Designing a minibinder for the lactose-specific EIIA component

The target is the PTS system lactose-specific EIIA component from Bacillota: MVKKEEIQSMAFMIISYAGSSFDHFYKSIECARTGDFDSAEREMTLGKEDLKKAHESQTDMLSAETKNEDIPFSIIMTHAQDHLTMAILTERMAKEFVCLYRERGEDRKNG

The starting design is a minibinder of 75 residues: SLTLAERKAIRRKRLDRNIAIMQKYIRKAKARIQQFEDAGADKTPLGRTILAQSRYGLEKFQNRLAMLRELRAGN

Backbone model:
Amino acid sequence: MVKKEEIQSMAFMIISYAGSSFDHFYKSIECARTGDFDSAEREMTLGKEDLKKAHESQTDMLSAETKNEDIPFSIIMTHAQDHLTMAILTERMAKEFVCLYRERGEDRKNG
Amino acid sequence: SLTLAERKAIRRKRLDRNIAIMQKYIRKAKARIQQFEDAGADKTPLGRTILAQSRYGLEKFQNRLAMLRELRAGN
């Protein structure tokens, strides 16, 4: 039986890693917007590393829930899942933003 | 070896799709914040932290939408 405190701890781990991932991807976008594509790639890599840890934490939490058979809905679980969803979306958008800003730079050089 | 016009047309479609996706997630983020408020999240320290984090994420999504619209206007 996984205690409430243990589930909350797992949820905080997801929130922490997903939040860090989100901030790195957003910083990647900001770097790309100013033309600093080297920094944009470094921030993308850091975001992916944190996102991997967030996914691993979610897998651990799901595995613990499966063993206990009765997993109640909670605000912290919902919030943790939202953070993961937001980080995943932000990774996709950061990749797109990097591409868009590179293309703008190329058009400016050729136009 | 796409022409400039072809590149811009493809980029406009990508931008329009990304704007729609971001608008969708902004609506979802706002609805979730309201759901947490309706549940009384503002009445506990944990709930207030969750609300603050949610509002921060919403603000960043709104900034991202503005960036997409700026790029769209330039295409």
């Amino acid at each position: 039986m996984v205690k409430k405190e243990e589930i909350q701890s797992m949820a905080f781990m997801i929130i922490s890693y997903a939040g860090s991932s989100f901030d790195h991807f957003y910083k990647s976008i900001e770097c790309a917007r100013t033309g600093d594509f080297d920094s944009a790639e470094r921030e993308m890599t850091l975001g992916k590393e944190d996102l991997k840890k967030a996914h691993e934490s979610q897998t651990d939490m799901l595995s613990a829930e499966t063993k206990n058979e009765d997993i109640p809905f909670s605000i912290i679980m919902t919030h943790a899942q939202d953070h993961l969803t937001m980080a995943i979306l932000t990774e996709r958008m950061a990749k797109e933003f990097v591409c868009l800003y590179r293309e703008r730079g190329e058009d400016r050089k050729n136009g | 070896s796409l022409t400039l016009a072809e590149r811009k047309a493809i980029r406009r479609k990508r931008l329009d799709r990304n704007i729609a996706i971001m608008q969708k997630y902004i609506r979802k983020a706002k609805a979730r914040i309201q759901q947490f408020e309706d549940a009384g999240a503002d009445k506990t320290p944990l709930g207030r932290t969750i609300l603050a984090q949610s509002r921060y994420g919403l603000e960043k999504f709104q900034n991202r939408l503005a960036m997409l619209r700026e790029l769209r206007a330039g295409n």

The site is a helical surface of the target with a largely nonpolar middle, formed by Phe22, Tyr26, Ile29, Met86, Leu89, Met93, Phe97 and Leu100. The target's Ile75, Ile76, Thr78 and His79 extend it at one end, and its charged residues include Asp23, Arg33, Asp82, Glu96, Glu103 and Asp107. The binder lays two helices along this surface.

All structures and binding effects described here are computed predictions, not measurements. Each trial makes a replacement in the template, meaning the best design so far, and only a predicted improvement is carried forward.

1. Is there any binding penalty from p.Asn18Leu? None; the prediction is a bonus. In the binder's first helix, Asn18 rests against the target's Met93 and hydrogen-bonds to its Glu96. Leucine gives up that bond and lies against both residues instead. A nonpolar side chain probably suits the methionine and the carbon stem of the glutamate well enough to outweigh the lost bond. This design becomes the template.

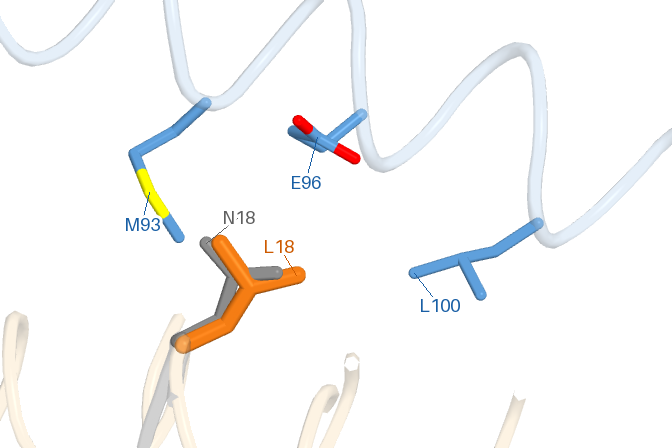
The p.Asn18Leu replacement, with the old side chain in gray, the new one in orange, and the target's Met93, Glu96 and Leu100 in blue. Here and below, any dashes link polar atoms that lie close in one sampled model; the text goes by what most predictions agree on, which may be fewer bonds.

2. If p.Gln53Leu goes into the binder, is the complex more or less stable? Less stable, as modelled. Gln53, in the binder's second helix, forms a hydrogen bond with the target's His79. Leucine cannot make that bond and only grazes the histidine, while the binder's Leu68 also loses contact with the target's Met93. The histidine seems to prefer a polar partner here, and the template keeps Gln53.

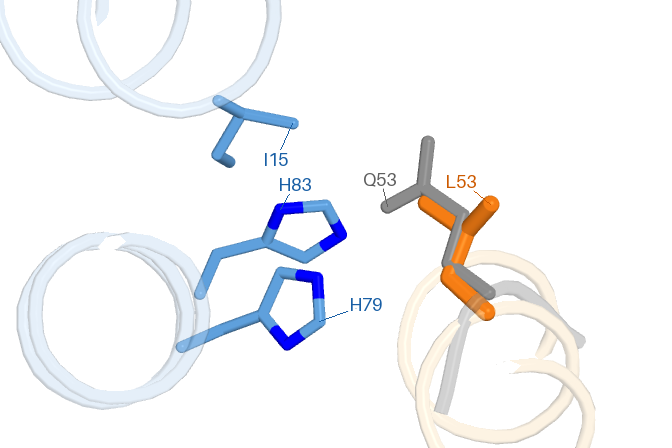
The p.Gln53Leu replacement beside the target's Ile15, His79 and His83.

3. Would p.Tyr56Arg strengthen how the binder grips the target? No, it weakens the predicted grip. From the binder's second helix, Tyr56 leans on the target's Phe22 and hydrogen-bonds to its Asp23. Arginine could in principle pair with that aspartate, but it finds no lasting partner, and the binder's Met67 parts from the target's Arg33. Tyrosine likely fits because it offers both a ring and a hydroxyl. It stays in the template.

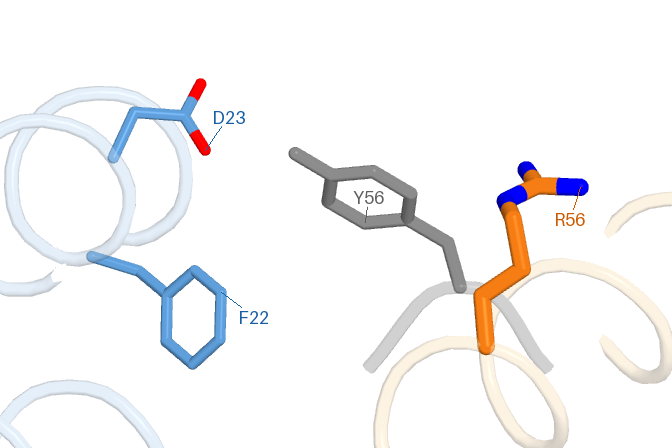
The p.Tyr56Arg replacement with the target's Phe22 and Asp23.

4. Relative to the template, would p.Arg64Met be expected to raise or lower binding? Raise it, most likely. At this position in the second helix, both side chains sit against the target's Tyr26, Ile29 and Phe97, but methionine plausibly does so without the cost of partly burying a charge. Elsewhere, the binder's Glu70 gains a salt bridge to the target's Arg33, which may also help, while the binder's Met67 loses touch with the target's Tyr101. Met64 joins Leu18 in the template.

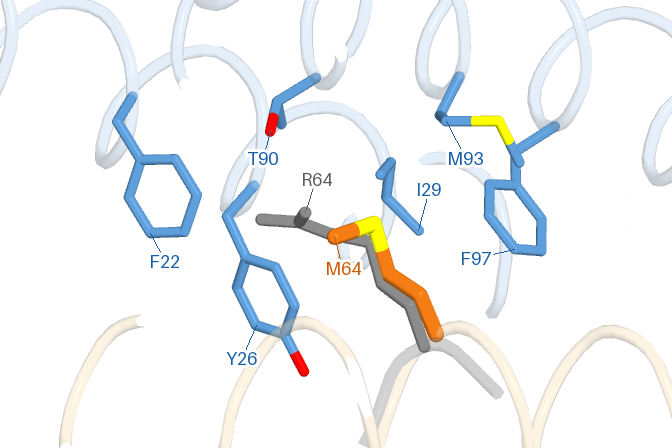
The p.Arg64Met replacement among the target's Phe22, Tyr26, Ile29, Thr90, Met93 and Phe97.

5. Does p.Gly74Ala carry a binding penalty? None is predicted, and no bonus either. Gly74 lies at the end of the binder's second helix, where neither it nor alanine holds on to the target. Alanine generally favors a helix more than glycine does, but that may matter little so near the end of the chain. The template is unchanged.

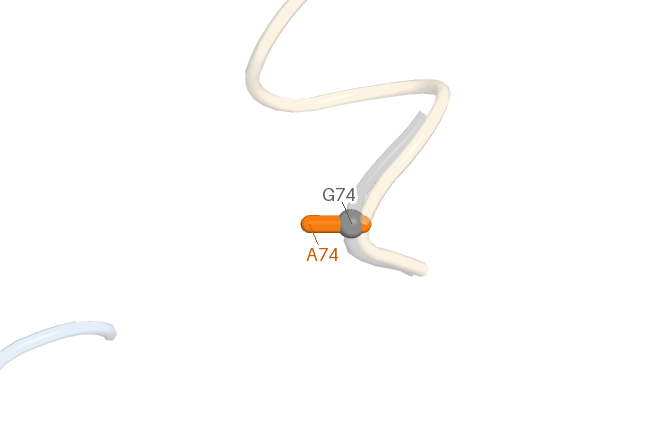
The p.Gly74Ala replacement, with no target residue near enough to be drawn.

6. With p.Gln53Glu in the binder, is the complex more or less stable? About equally stable, by prediction. Glutamate is close to glutamine in size and shape, and it preserves the hydrogen bond to the target's His79. Taken with the leucine of trial 2, this suggests that the bond matters more than whether the side chain is charged. Gln53 remains in the template.

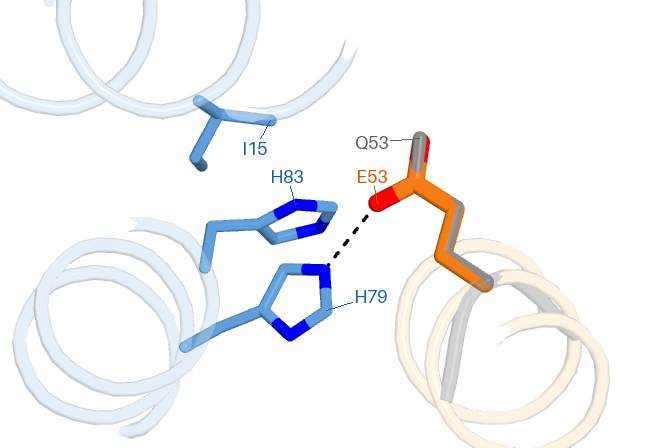
The p.Gln53Glu replacement beside the target's Ile15, His79 and His83.

7. Would p.Arg14Gly tighten the binder's hold on the target? No, predicted binding stays roughly where it is. Arg14, in the binder's first helix, forms salt bridges with the target's Glu96 and Glu103 and lies against its Leu100. Glycine makes none of these contacts. Exposed salt bridges compete with water and often contribute little overall, which may be why their loss is tolerated. The template retains Arg14.

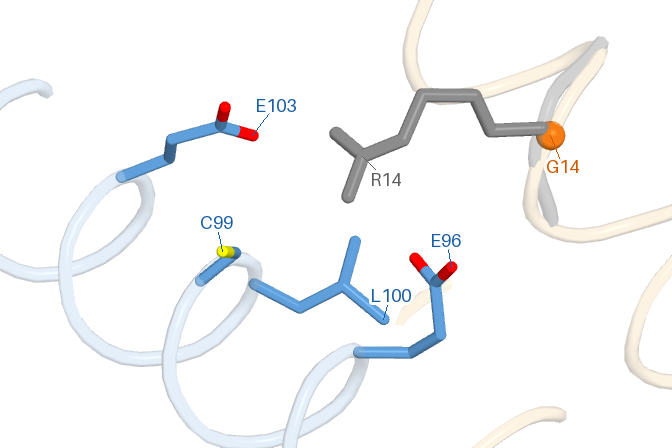
The p.Arg14Gly replacement with the target's Glu96, Cys99, Leu100 and Glu103.

8. Compared with the template, is p.Ile21Thr expected to raise or lower binding? Neither; it likely leaves binding unchanged. Ile21, in the binder's first helix, only brushes the target's Leu89, and the smaller, more polar threonine does the same. So faint a contact presumably leaves little to gain or lose. The replacement is not kept.

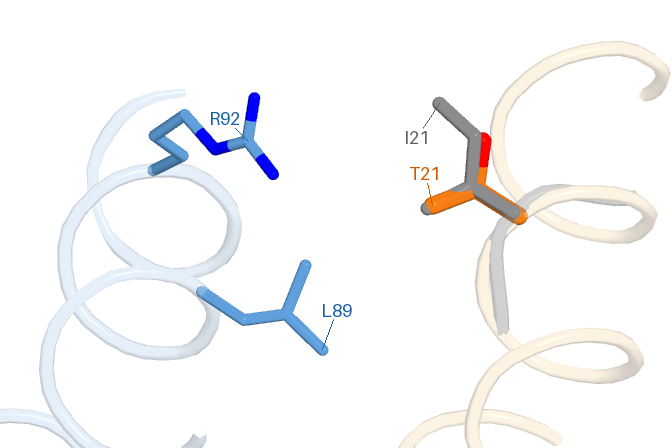
The p.Ile21Thr replacement near the target's Leu89 and Arg92.

9. Is there a binding penalty from p.Leu58Met? The prediction shows neither a penalty nor a bonus. Leu58, in the binder's second helix, makes only glancing contact with the target's Met86. Methionine is longer and more flexible, yet it engages that residue no more closely, so the two nonpolar side chains appear interchangeable here. The template keeps Leu58.

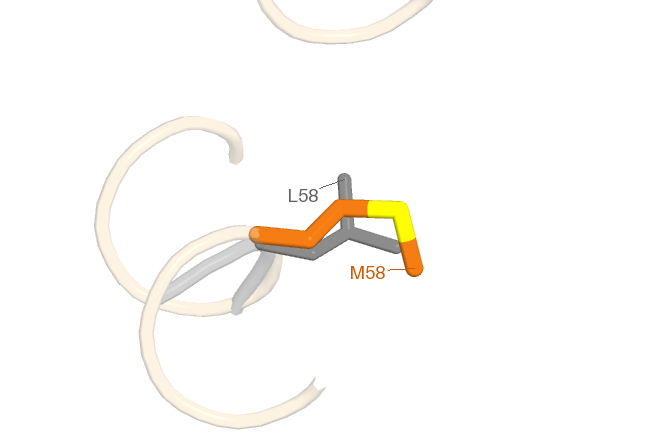
The p.Leu58Met replacement, with no target residue close enough to appear.

10. If the binder takes on p.Leu4His, is the complex more or less stable? The modelled complex is less stable. Near the start of the binder's first helix, Leu4 rests against the target's Asp107. Histidine makes no persistent contact, and the binder's Arg7 loses its salt bridge to the same aspartate. The replacement may unsettle this end of the helix, though the contacts alone do not establish the cause. Leu4 stays.

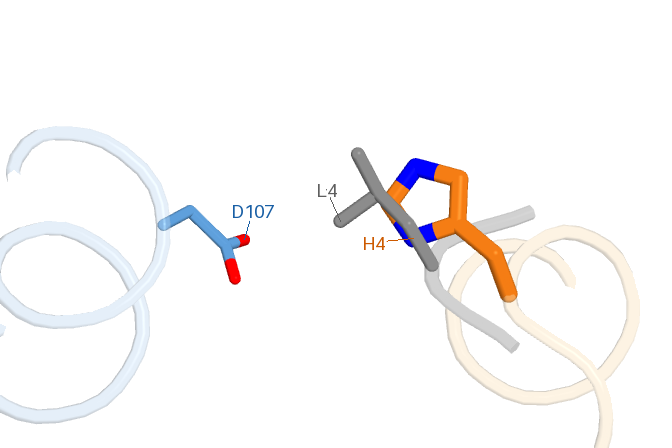
The p.Leu4His replacement with the target's Asp107.

11. Would p.Tyr25Asp strengthen the binder's grip? No, computed binding is about the same. Tyr25, in the binder's first helix, sits against the target's Leu89, and aspartate maintains the contact despite being much smaller and charged. The aromatic ring therefore seems dispensable at this position. With nothing gained, the template keeps Tyr25.

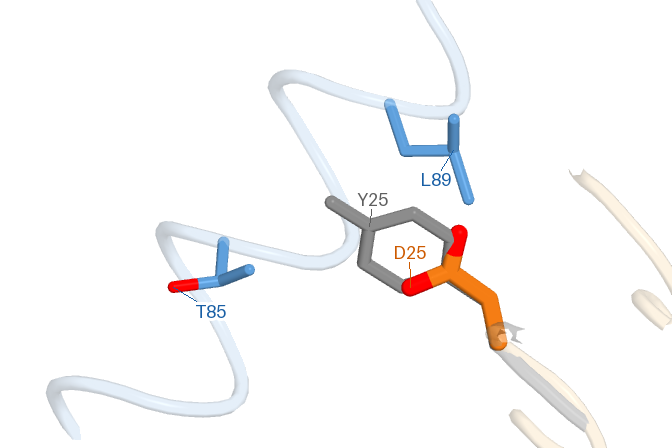
The p.Tyr25Asp replacement next to the target's Thr85 and Leu89.

12. Relative to the template, should p.Leu15Ile raise or lower binding? Neither is expected. Both isomers reach from the binder's first helix to the target's Leu100. With isoleucine, the binder's Arg7 loses its salt bridge to the target's Asp107, and the binder's Arg14 loses its bridge to the target's Glu96 and its contact with Leu100. These arginine contacts thus appear to count for little. Leu15 remains.

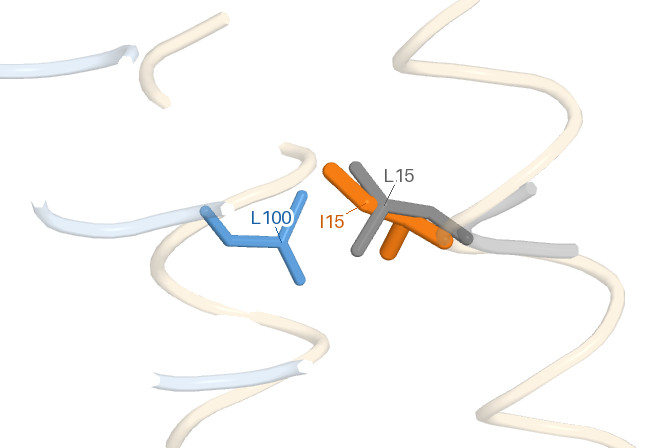
The p.Leu15Ile replacement beside the target's Leu100.

13. Does p.Met22Trp bring any binding penalty? None in the prediction, and no bonus either. Met22, in the binder's first helix, meets the target's Met93. The bulkier tryptophan also reaches the target's Leu89, but the binder's Phe61 loses its own contact with that leucine. One contact seems simply to be traded for another, and the template stays as it is.

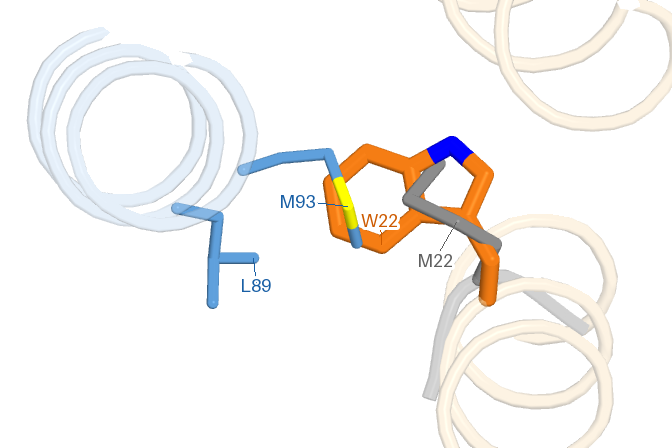
The p.Met22Trp replacement with the target's Leu89 and Met93.

14. If p.Leu46Glu goes into the binder, is the complex more or less stable? More stable, according to the prediction. Leu46, early in the binder's second helix, lies against the target's Phe12, whereas glutamate has no regular partner on the target. The binder's Leu4 also loses contact with the target's Asp107. These losses do not explain the gain; one possibility is that a negative charge near the start of the helix steadies the binder itself. Glu46 enters the template.

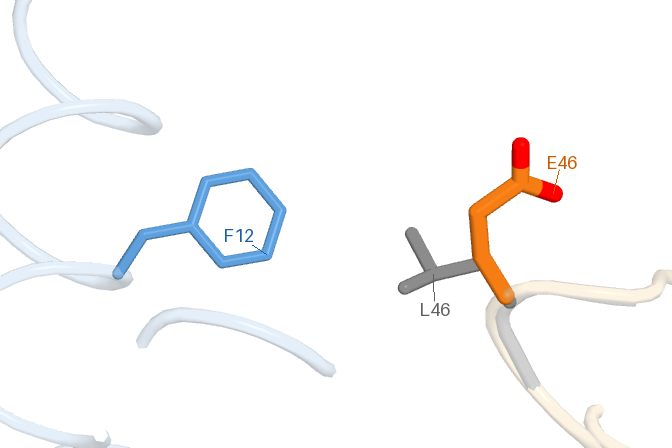
The p.Leu46Glu replacement near the target's Phe12.

15. Would p.Arg14Gly strengthen the grip now that the template carries Glu46? No, predicted binding again stays roughly level. As in trial 7, glycine removes the salt bridges to the target's Glu96 and Glu103 and the contact with its Leu100. The same result in a second setting supports the idea that this arginine adds little, though the template still keeps it.

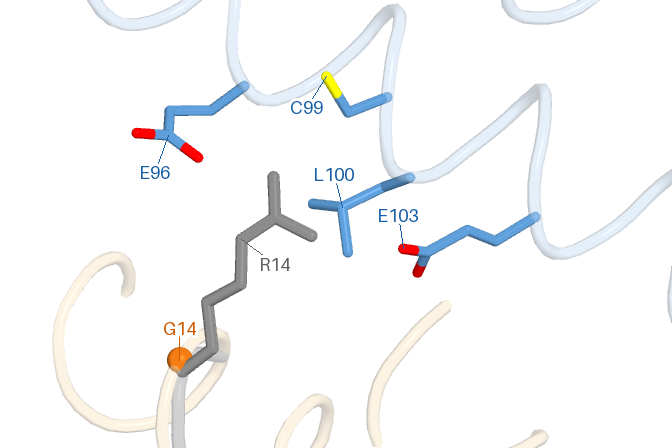
The p.Arg14Gly replacement alongside the target's Glu96, Cys99, Leu100 and Glu103.

16. Against the template, would p.Lys13Pro be expected to raise or lower binding? Neither, most likely. At this position in the binder's first helix, neither lysine nor proline keeps in contact with the target. The binder's Leu4 regains the target's Asp107, while the binder's Leu68 slips away from the target's Met93. Proline usually disrupts helices, so a level prediction is no assurance that the fold would tolerate it. The replacement is left out.

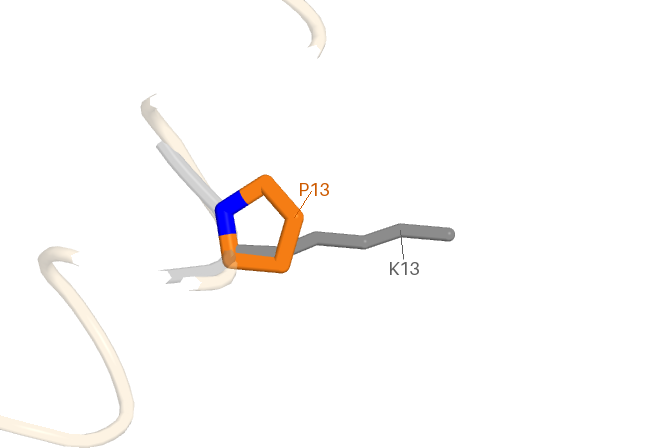
The p.Lys13Pro replacement, with no target residue within drawing distance.

The best design overall carries p.Asn18Leu + p.Leu46Glu + p.Arg64Met. It is predicted to bind far better than the starting design, and its interface is modelled with confidence.

Its sequence is: SLTLAERKAIRRKRLDRLIAIMQKYIRKAKARIQQFEDAGADKTPEGRTILAQSRYGLEKFQNMLAMLRELRAGN

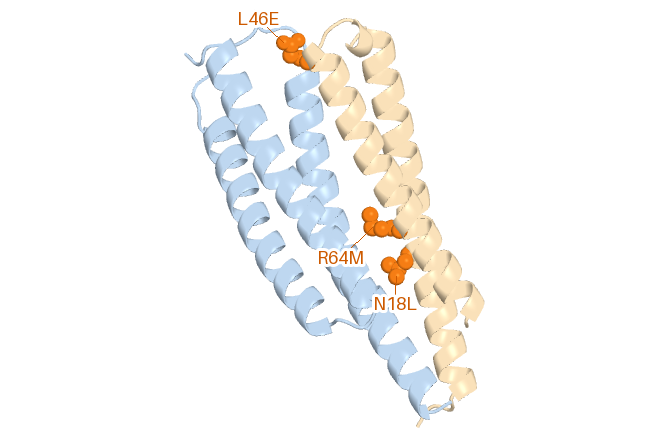
The whole final complex, with the target in pale blue, the binder in pale orange, and the side chains that differ from the start as orange spheres.

For this target, the predictions favor nonpolar side chains over the middle of the site: leucine at binder position 18, against the target's Met93 and Glu96, and methionine at 64, against its Tyr26, Ile29 and Phe97. The binder's Leu15, Met22, Phe61, Met67, Leu68 and Leu71 complete that face. Its Phe36 and Ile50 cover the target's Ile75 and His79, while its Arg32 and Glu70 pair with the target's Asp82 and Arg33, respectively. Of these supporting positions only 15 and 22 are varied, without gain, so the roles of the others rest on modelled contacts alone.

The predictions also favor a hydrogen-bonding glutamine or glutamate at binder position 53 for the target's His79, tyrosine at 56 for its Phe22 and Asp23, and, for less clear reasons, glutamate at 46 and leucine at 4. Binder positions 13, 14, 21, 25, 58 and 74 tolerate the replacements tried without benefiting from them. The choices to avoid, by prediction, are leucine at 53, arginine at 56, histidine at 4, and a return to asparagine at 18 or arginine at 64, where the target presents a largely nonpolar surface.